Designing a small helical binder for NifQ

The surface that this binder covers on NifQ, a nitrogen fixation protein from Pseudomonadota, is built from several helices and the loops around them. It mixes exposed nonpolar side chains with acidic and basic ones.

The target sequence: MNAIIHAVSYDWLLARASNPDDGLTKAFAGVIQSAGKGEIQPPNLGMGLSLDRFVELLDRYFPGASREMCDVSNKTQSADCQSFRLDEFQDLVELLLEHRSDDAEHTEWLAYAFASGCMGKDHLYVDMGLPNRAGVSGLLERHFNTLFVKNEGAKMRWKKFLYKQLCDRAEVKACPAPSCSVCDEYRNCFSIEESAAGQTAIAGLAD

The starting binder, 80 residues long: QPLYEQLGMTREEFIRLFRYMLRAFQADADEADDDDAAGANGAADDEAEALLLNLDGLSDAELTMLFRKLYEPYKLLDEQ

The predicted pose of the binder on its target:
């Protein structure tokens, strides 16, 4: 098992790639490696895709790889995924798909790859195995353009931005009046007296 | 009366919102990791992760109190 996992690496996948310089190809290879190394925890080792869909991705981007990887998507990571992380993963996929630039199947696969990358604790580009932040930004600009432009040309770090989008979307649903998301009265929806006890648990987060 | 009831949410919806707020804080804290303050941000990241894991165990009063404490600093994240 470990020998098969070591053989299925970024370099092993790219050696089988139809176009190893392609941005999608690199992102898929990077996320598959990061999941296999335990650096990110998607719902399964196939980026959260069902076995059929993961095999189709491998056949298209890494010809010949699926014969040696056919059971990876169902192993290990899916059994360890916390239920709230699964909900978070699904919300990230939904957010990305709402902003898809096209209906291509590879755009859906890329949404799963981005959501999988968000399940790590490092910068998004590191967790996706990409060389730099510009790699993430270019894929978002091309494949999720309306989301990319909301971050004003990559102003915010991508994980921060994506989680803020999820948070802001939930706030809109919680405050049906449009003024809560835009106006000075937003504070009234969330204003109540504070207590000192909560600050101790969270004091380091804002720094 | 819990804050999530005042907002018209279920408890589960509110905890999900709270988790996303905490994830945004974690990601913002990691912004300094590139070259300079990696050690300090690591400690804040651990505290956020501990809270994320324990939100379901908090009382409605504790959820309300902690959310209010964090919401003002969260709002300031957009101003930078």
């Amino acid at each position: 098992m470990n020998a098969i996992i070591h053989a299925v690496s970024y370099d092993w996948l790219l050696a089988r790639a139809s176009n190893p310089d392609d941005g999608l190809t690199k992102a898929f290879a990077g996320v598959i490696q990061s999941a296999g190394k335990g650096e990110i925890q998607p719902p399964n080792l196939g980026m959260g895709l069902s076995l059929d869909r993961f095999v189709e991705l491998l056949d298209r981007y890494f010809p010949g790889a699926s014969r040696e990887m056919c059971d990876v998507s169902n192993k290990t990571q899916s059994a360890d995924c916390q239920s709230f992380r699964l909900d978070e993963f699904q919300d990230l996929v939904e957010l990305l798909l709402e902003h898809r630039s096209d209906d291509a199947e590879h755009t859906e696969w890329l949404a799963y790859a981005f959501a999988s990358g968000c399940m790590g604790k490092d910068h998004l580009y590191v967790d996706m195995g990409l060389p730099n932040r510009a790699g993430v930004s270019g894929l978002l600009e091309r494949h999720f353009n309306t989301l990319f432009v909301k971050n004003e040309g990559a102003k915010m770090r991508w994980k921060k931005f994506l989680y803020k989008q999820l948070c802001d979307r939930a706030e809109v649903k919680a405050c049906p009046a449009p003024s809560c998301s835009v106006c000075d009265e937003y504070r009234n929806c969330f204003s109540i007296e504070e207590s000192a006890a909560g600050q101790t648990a969270i004091a380091g987060l804002a720094d | 009366q819990p804050l999530y009831e005042q907002l018209g949410m279920t408890r589960e919806e509110f905890i999900r919102l709270f988790r996303y707020m905490l994830r945004a804080f974690q990601a913002d804290a990691d912004e300094a990791d590139d070259d300079d303050a990696a050690g300090a941000n690591g400690a804040a990241d651990d505290e956020a992760e501990a809270l994320l894991l324990n939100l379901d165990g908090l009382s409605d009063a504790e959820l309300t109190m902690l959310f209010r404490k964090l919401y003002e600093p969260y709002k300031l994240l957009d101003e930078q």

Nothing here has been tested at the bench: the structures and all effects on binding are a model's predictions. Each trial mutates the best design so far, called the parent, and is compared with it. Residues numbered up to 80 belong to the binder, and all higher numbers mentioned belong to the target.

Problem: What happens when Leu77, in the binder's fourth helix, is changed to Glu?

Solution: The mutation is predicted to be harmless but brings no gain. Leu77 only grazes the target's Lys160, whereas Glu forms a salt bridge with it. However, the binder shifts and its Tyr74 loses a hydrogen bond to the target's Asp168, so one polar contact may simply replace another. The starting design remains the parent.

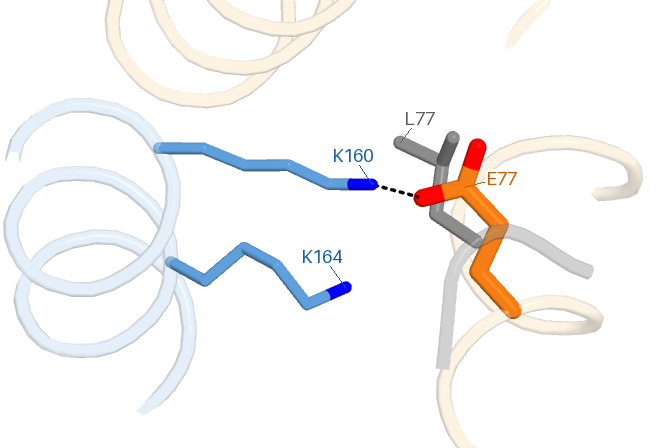
Leu77 to Glu beside Lys160 and Lys164, with the old side chain in gray, the new one in orange and target residues in blue. The close-ups each come from a single predicted structure, whose polar contacts are dashed; only those that persist from model to model count as bonds in the text.

Problem: How does the binder respond to Leu7 to Tyr in the first helix, together with Asp34 to Glu in a loop?

Solution: Predicted binding is about the same. Leu7 rests against the target's Cys189 and Phe190, while the larger Tyr meets Ala174 instead, and the binder's Phe67 and Tyr71 also lose Phe190. Glu34 forms a salt bridge with the target's Arg157, where the shorter Asp had no lasting contact. The gain and losses may cancel, and neither mutation is kept.

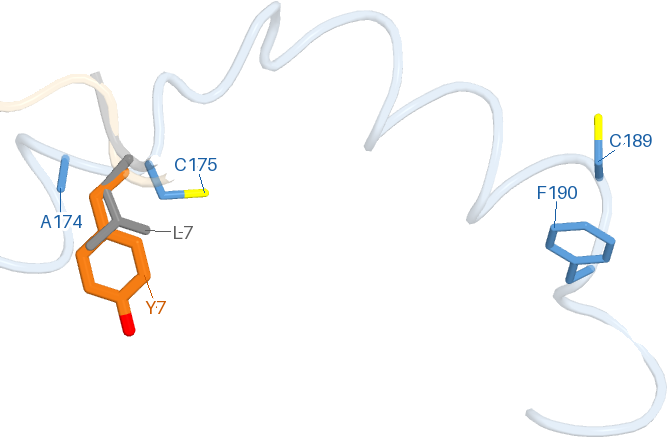
Leu7 to Tyr, with the target's Ala174, Cys175, Cys189 and Phe190.

Problem: What comes of Phe25 to Leu in the second helix plus Glu47 to Ala in the third?

Solution: The pair makes no real difference to predicted binding. Phe25 lies against the target's Leu205, but Leu only brushes Ile202. Meanwhile position 47 goes from grazing Ala201 to packing against Leu205 and Ala206, so Ala may cover the nonpolar surface that Phe leaves. The parent stays.

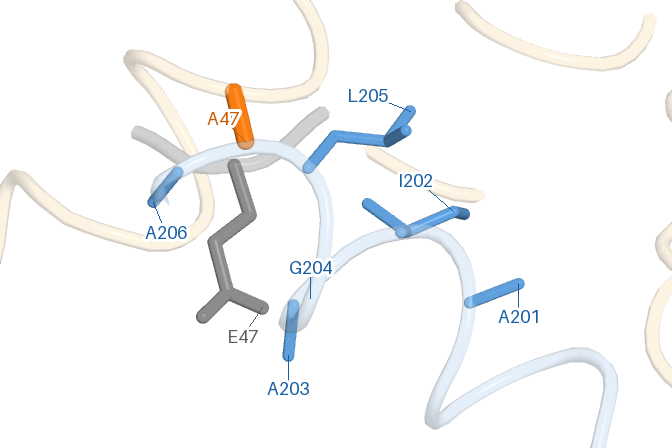
Glu47 to Ala, with the target's stretch from Ala201 to Ala206.

Problem: What does Leu52 to Ile do in the third helix?

Solution: It is predicted to be neutral. Both isomers make only glancing contact with the target's Phe84, which may be why their branching matters little. The binder moves, bringing its Leu66 and Lys69 onto the target's Leu205, but the mutation is not kept.

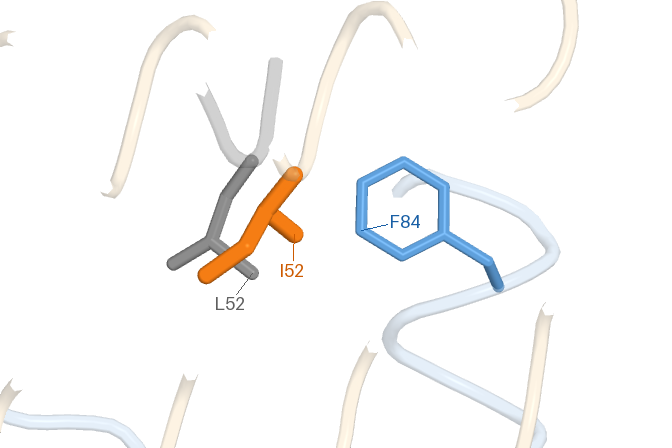
Leu52 to Ile near the target's Phe84.

Problem: What follows from Asp30 to Glu in the second helix, combined with Asp45 to Ala in the third?

Solution: This design is a better predicted binder. Asp30 makes a backbone hydrogen bond to the target's Arg157; the longer Glu instead lies against Lys121 and forms a salt bridge with Lys159. The binder's Glu31 now makes a backbone hydrogen bond to Arg157 and touches His123. Ala45 gives up Asp's faint contact with Lys121. The end of the second helix seems better seated, though neither mutation can be credited alone. Both enter the new parent.

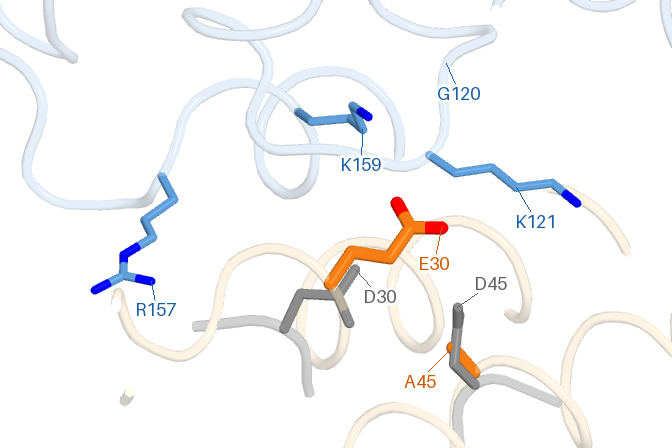
Asp30 to Glu and Asp45 to Ala, with the target's Lys121, Arg157 and Lys159.

Problem: What is the effect of changing the same position again, Glu30 to Asn?

Solution: Predicted binding is stronger. Asn keeps the contact with the target's Lys121 and gives up the salt bridge to Lys159. Nearby, the binder's Glu31 gains a hydrogen bond to the backbone of Lys160 and its Asp33 pairs with Arg157, although Phe25 loses its packing against Leu205. The benefit may come from how these neighbors settle, and a charge at position 30 appears unnecessary. Asn30 is carried forward.

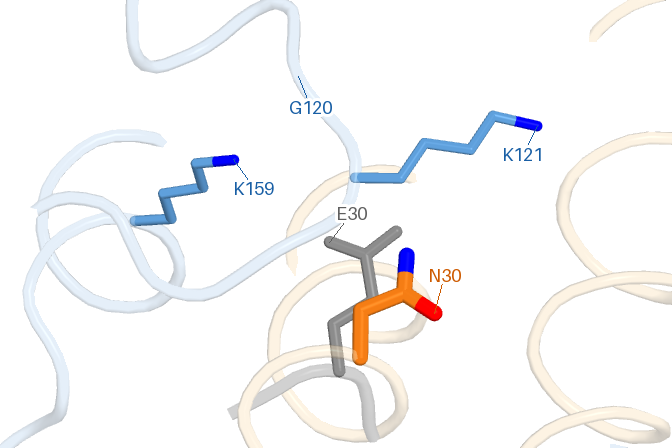
Glu30 to Asn, with the target's Gly120, Lys121 and Lys159.

Problem: How does Ala48 to Gly, in the third helix, affect the design?

Solution: The mutation is predicted to be harmful. Ala48 lightly touches the target's Leu205, and Gly makes no steady contact. Farther off, Asn30 leaves Lys121 and Glu31 loses its hydrogen bonds to the backbone of Lys159 and Lys160. Glycine tends to loosen helices, which could explain so wide an effect from one missing methyl group. Ala48 stays.

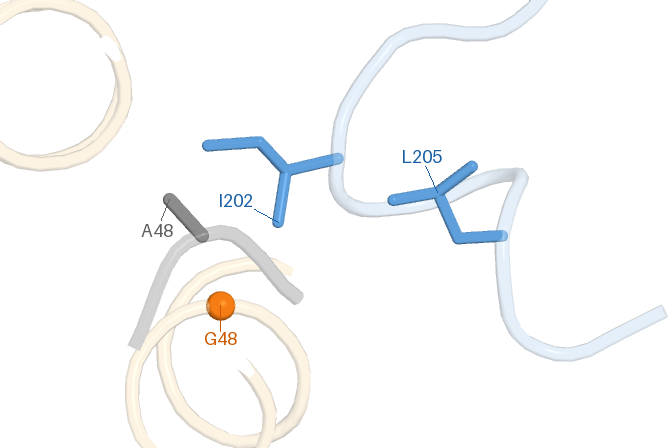
Ala48 to Gly, with the target's Ile202 and Leu205.

Problem: What results from Ala24 to Glu in the second helix and Lys75 to Arg in the fourth?

Solution: The result is a much poorer predicted binder. Ala24 sits just within reach of the target's Lys160, Tyr163 and Lys164; Glu presses against both lysines without forming a salt bridge. Arg75 bridges to Asp168 and Glu171, where Lys had no steady partner. But the binder's Asp78 now lies near the like-charged Asp168, Leu17 loses Cys167, Ala27 loses Lys160, and Glu31 loses its hydrogen bond to the Lys159 backbone. A partly buried, unpaired Glu24 is a plausible cause, though it is not tested alone. Both mutations are dropped.

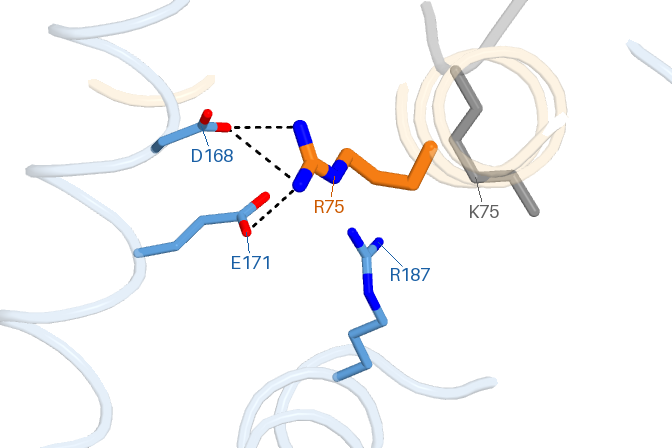
Lys75 to Arg with the target's Asp168, Glu171 and Arg187, the old binder overlaid on the new pose.

Problem: What about Gly42 to Ala in the third helix?

Solution: Predicted binding is essentially unchanged. Neither residue keeps a contact with the target, and any help that Ala gives the helix does not show in the outcome. The parent is retained.

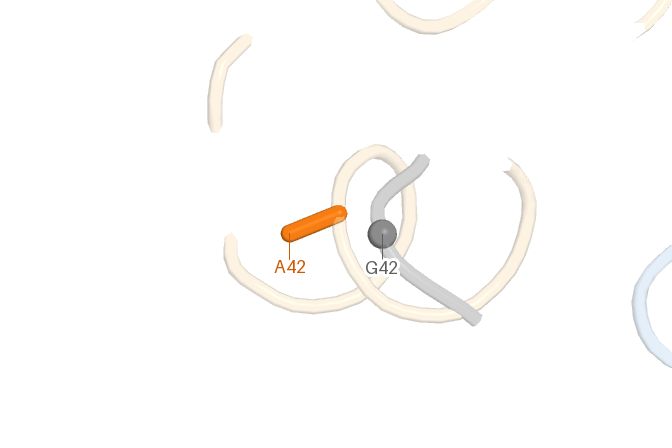
Gly42 to Ala, with no target residue near enough to be drawn.

Problem: How does the design fare with Leu17 to Met in the second helix and Tyr71 to Phe in the fourth?

Solution: Predicted binding is weaker. Leu17 packs against the target's Cys167 and Ala170, while Met lies against Glu171. Tyr71 meets Tyr186 and Phe190, while Phe, lacking the hydroxyl, meets Cys189. The binder shifts and Glu31 loses its hold on Lys159 and Lys160. Even conservative swaps can apparently reseat the whole binder, but the blame cannot be divided. Neither is kept.

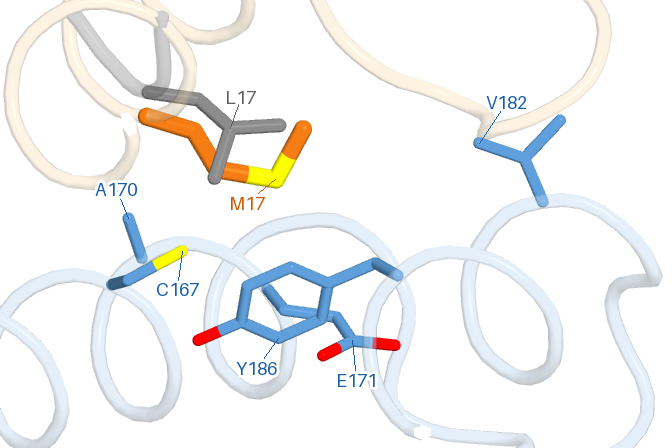
Leu17 to Met, with target residues including Cys167, Ala170 and Glu171.

Problem: What happens when Phe25 to Leu is paired with Tyr71 to Ala?

Solution: This combination is predicted to be harmful. Position 25 trades a light touch on the target's Leu205 for packing against Gly198 and Ile202, and Ala71 meets Cys189 instead of Tyr186 and Phe190. The binder shifts, Tyr20 leaves Cys167, and Glu31 leaves Lys159. Leu25 was tolerated earlier and both replacements of Tyr71 accompany weaker predicted binding, so suspicion falls on losing the tyrosine, though it is never changed alone. The parent stays.

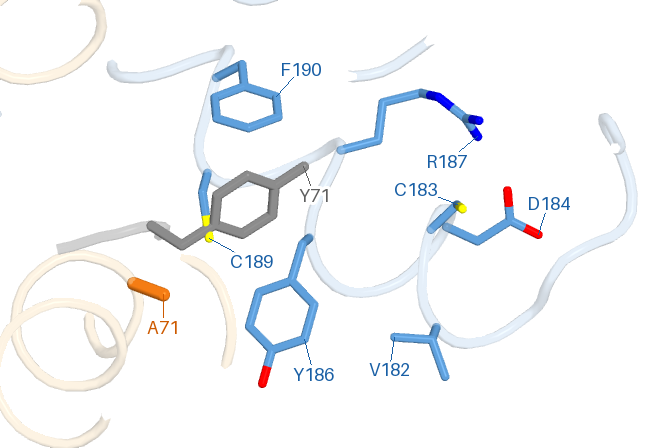
Tyr71 to Ala, with target residues including Tyr186, Cys189 and Phe190.

Problem: What is the outcome of Tyr20 to Leu and Ala24 to Val in the second helix, with Asp78 to Ala in the fourth?

Solution: Together they are predicted to be helpful. Leu20 keeps Tyr's packing against the target's Leu166 and Cys167 but gives up Glu88 and the hydrogen bond to Asp91. Val24 packs against Tyr163 and Lys164, which Ala only skimmed. Ala78 still touches Lys164, without Asp's salt bridge or its contact with Met156. A closer nonpolar fit along this target helix may outweigh the polar losses, although no mutation is isolated. All three enter the new parent.

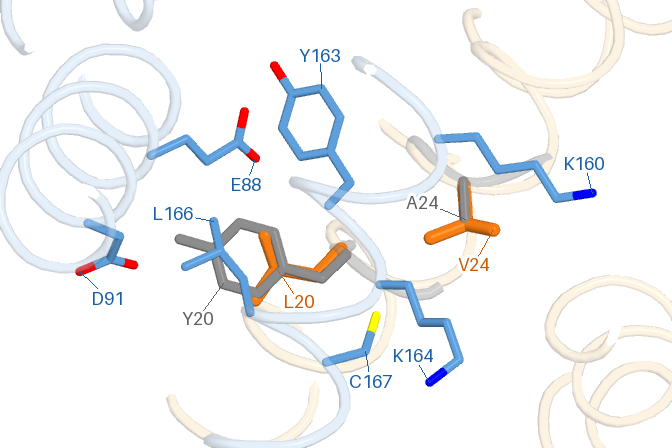
Tyr20 to Leu and Ala24 to Val, with target residues including Asp91, Tyr163, Lys164, Leu166 and Cys167.

Problem: In this parent, what does Asn30 to Glu do?

Solution: Predicted binding holds about level. Both residues lie against the target's Lys121; Asn hydrogen bonds to its backbone, whereas Glu forms a salt bridge with Lys159. Asn's earlier advantage therefore seems to depend on the rest of the binder, and the contacts do not say why. Asn30 remains.

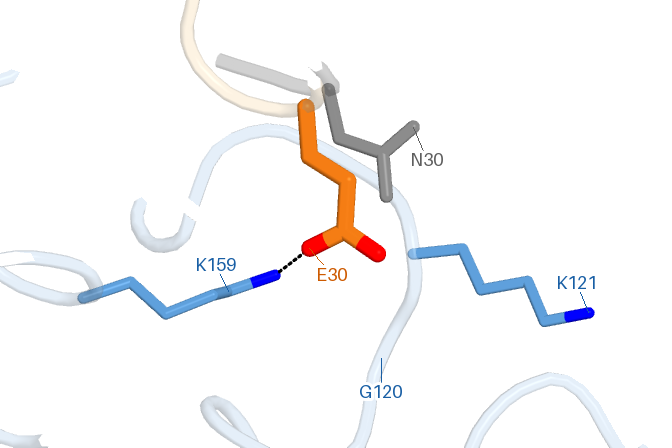
Asn30 to Glu, with the target's Gly120, Lys121 and Lys159.

Problem: What follows from Met21 to Gln in the second helix?

Solution: Predicted binding is much weaker. Met21 packs against the target's Cys167. Gln keeps that contact and adds Phe190, hydrogen bonding to its backbone. But the binder shifts: Arg23 leaves Arg85, Asn30 leaves Lys121, and Glu31 loses its backbone hydrogen bond to Arg157. Satisfying a polar amide in this nonpolar spot may pull the helix out of place. Met21 stays.

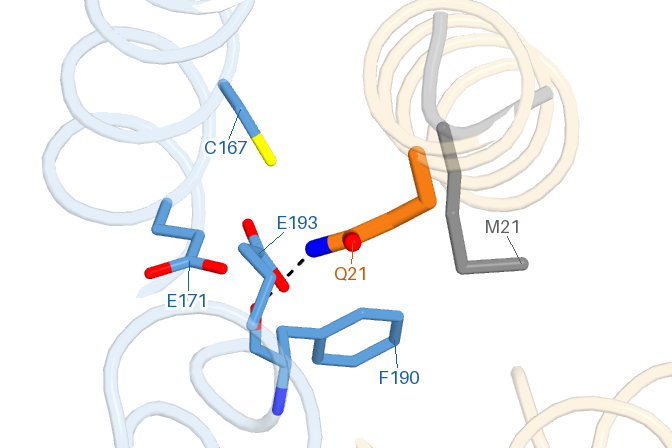
Met21 to Gln, with the target's Cys167, Glu171, Phe190 and Glu193.

Problem: How does the binder respond to Asn54 to Ala in the third helix?

Solution: The mutation is predicted to be harmless. Neither side chain has a lasting contact with the target, and Glu47 slips off the target's Ile202 at no evident cost. With nothing gained, the parent is unchanged.

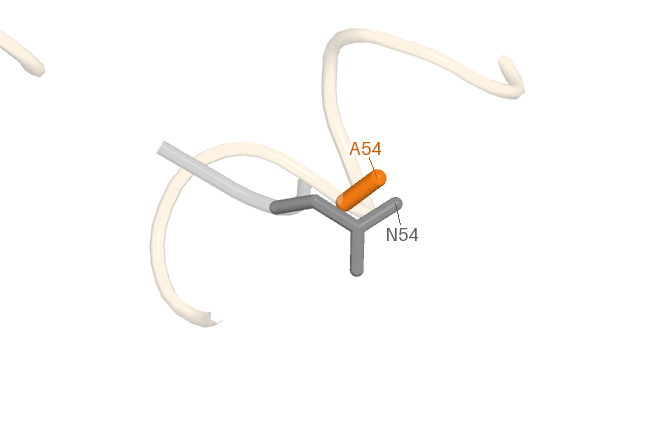
Asn54 to Ala, with no target residue close enough to show.

Problem: What comes of Arg19 to Phe and Phe25 to Tyr in the second helix, plus Glu49 to Trp in the third?

Solution: This is a far poorer predicted binder. Phe19 keeps Arg's contact with the target's Phe84 and adds the charged Arg85 and Glu88. Tyr25 meets Ile202 instead of Leu205, and Trp49 finds no steady partner where Glu grazed Lys121. The binder shifts, with Leu17 losing Phe190, Arg23 losing Arg85 and Asn30 losing Lys121. The added bulk may not fit the parent's pose, but no single culprit can be named. None is kept.

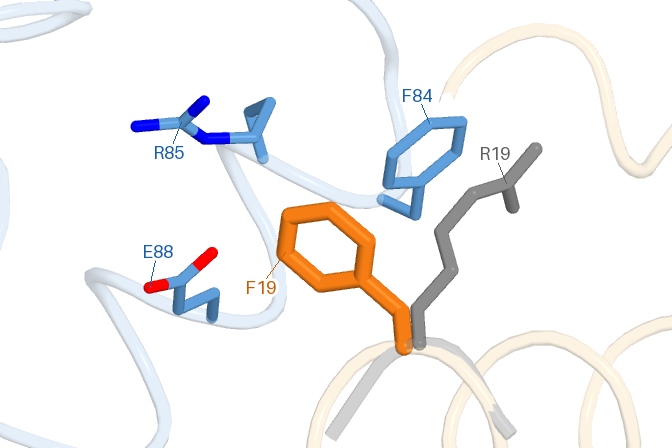
Arg19 to Phe, with the target's Phe84, Arg85 and Glu88.

The best design overall carries Tyr20 to Leu, Ala24 to Val, Asp30 to Asn, Asp45 to Ala and Asp78 to Ala. It is a far better predicted binder than the starting design, and its interface is modelled with confidence.

The final sequence: QPLYEQLGMTREEFIRLFRLMLRVFQADANEADDDDAAGANGAAADEAEALLLNLDGLSDAELTMLFRKLYEPYKLLAEQ

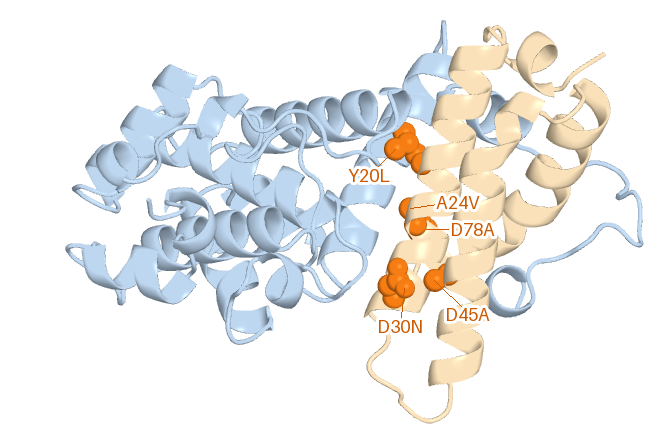
The final complex, with the target in pale blue, the binder in pale orange and side chains that differ from the start as orange spheres.

So what does NifQ want from a binder? The predictions favor a nonpolar face on the second helix, with Leu17, Leu20, Met21 and Val24 lying along the target helix from Tyr163 to Glu171. Beside it, Leu7, Phe67 and Tyr71 cover the target's Phe190, while Phe25, Ala48 and Leu51 meet Ile202 and Leu205.

Around this core, the favored design places matching charges: Arg16 and Arg23 opposite the target's Asp91 and Glu88, and Asp28 and Asp33 opposite Lys160 and Arg157. Position 30 suits Asn or Glu against Lys121. Glu31 holds the target backbone around Arg157 to Lys160, and part of that hold is lost in most of the poorer predicted binders.

The predictions argue against a polar Gln at 21 and Gly at 48. Less certainly, since these come in combinations, they disfavor Glu at 24, replacing Tyr71, and introducing aromatics at 19, 25 and 49 together. They give little reason to add a salt bridge or hydrogen bond for its own sake, especially if it moves the second helix from its seat.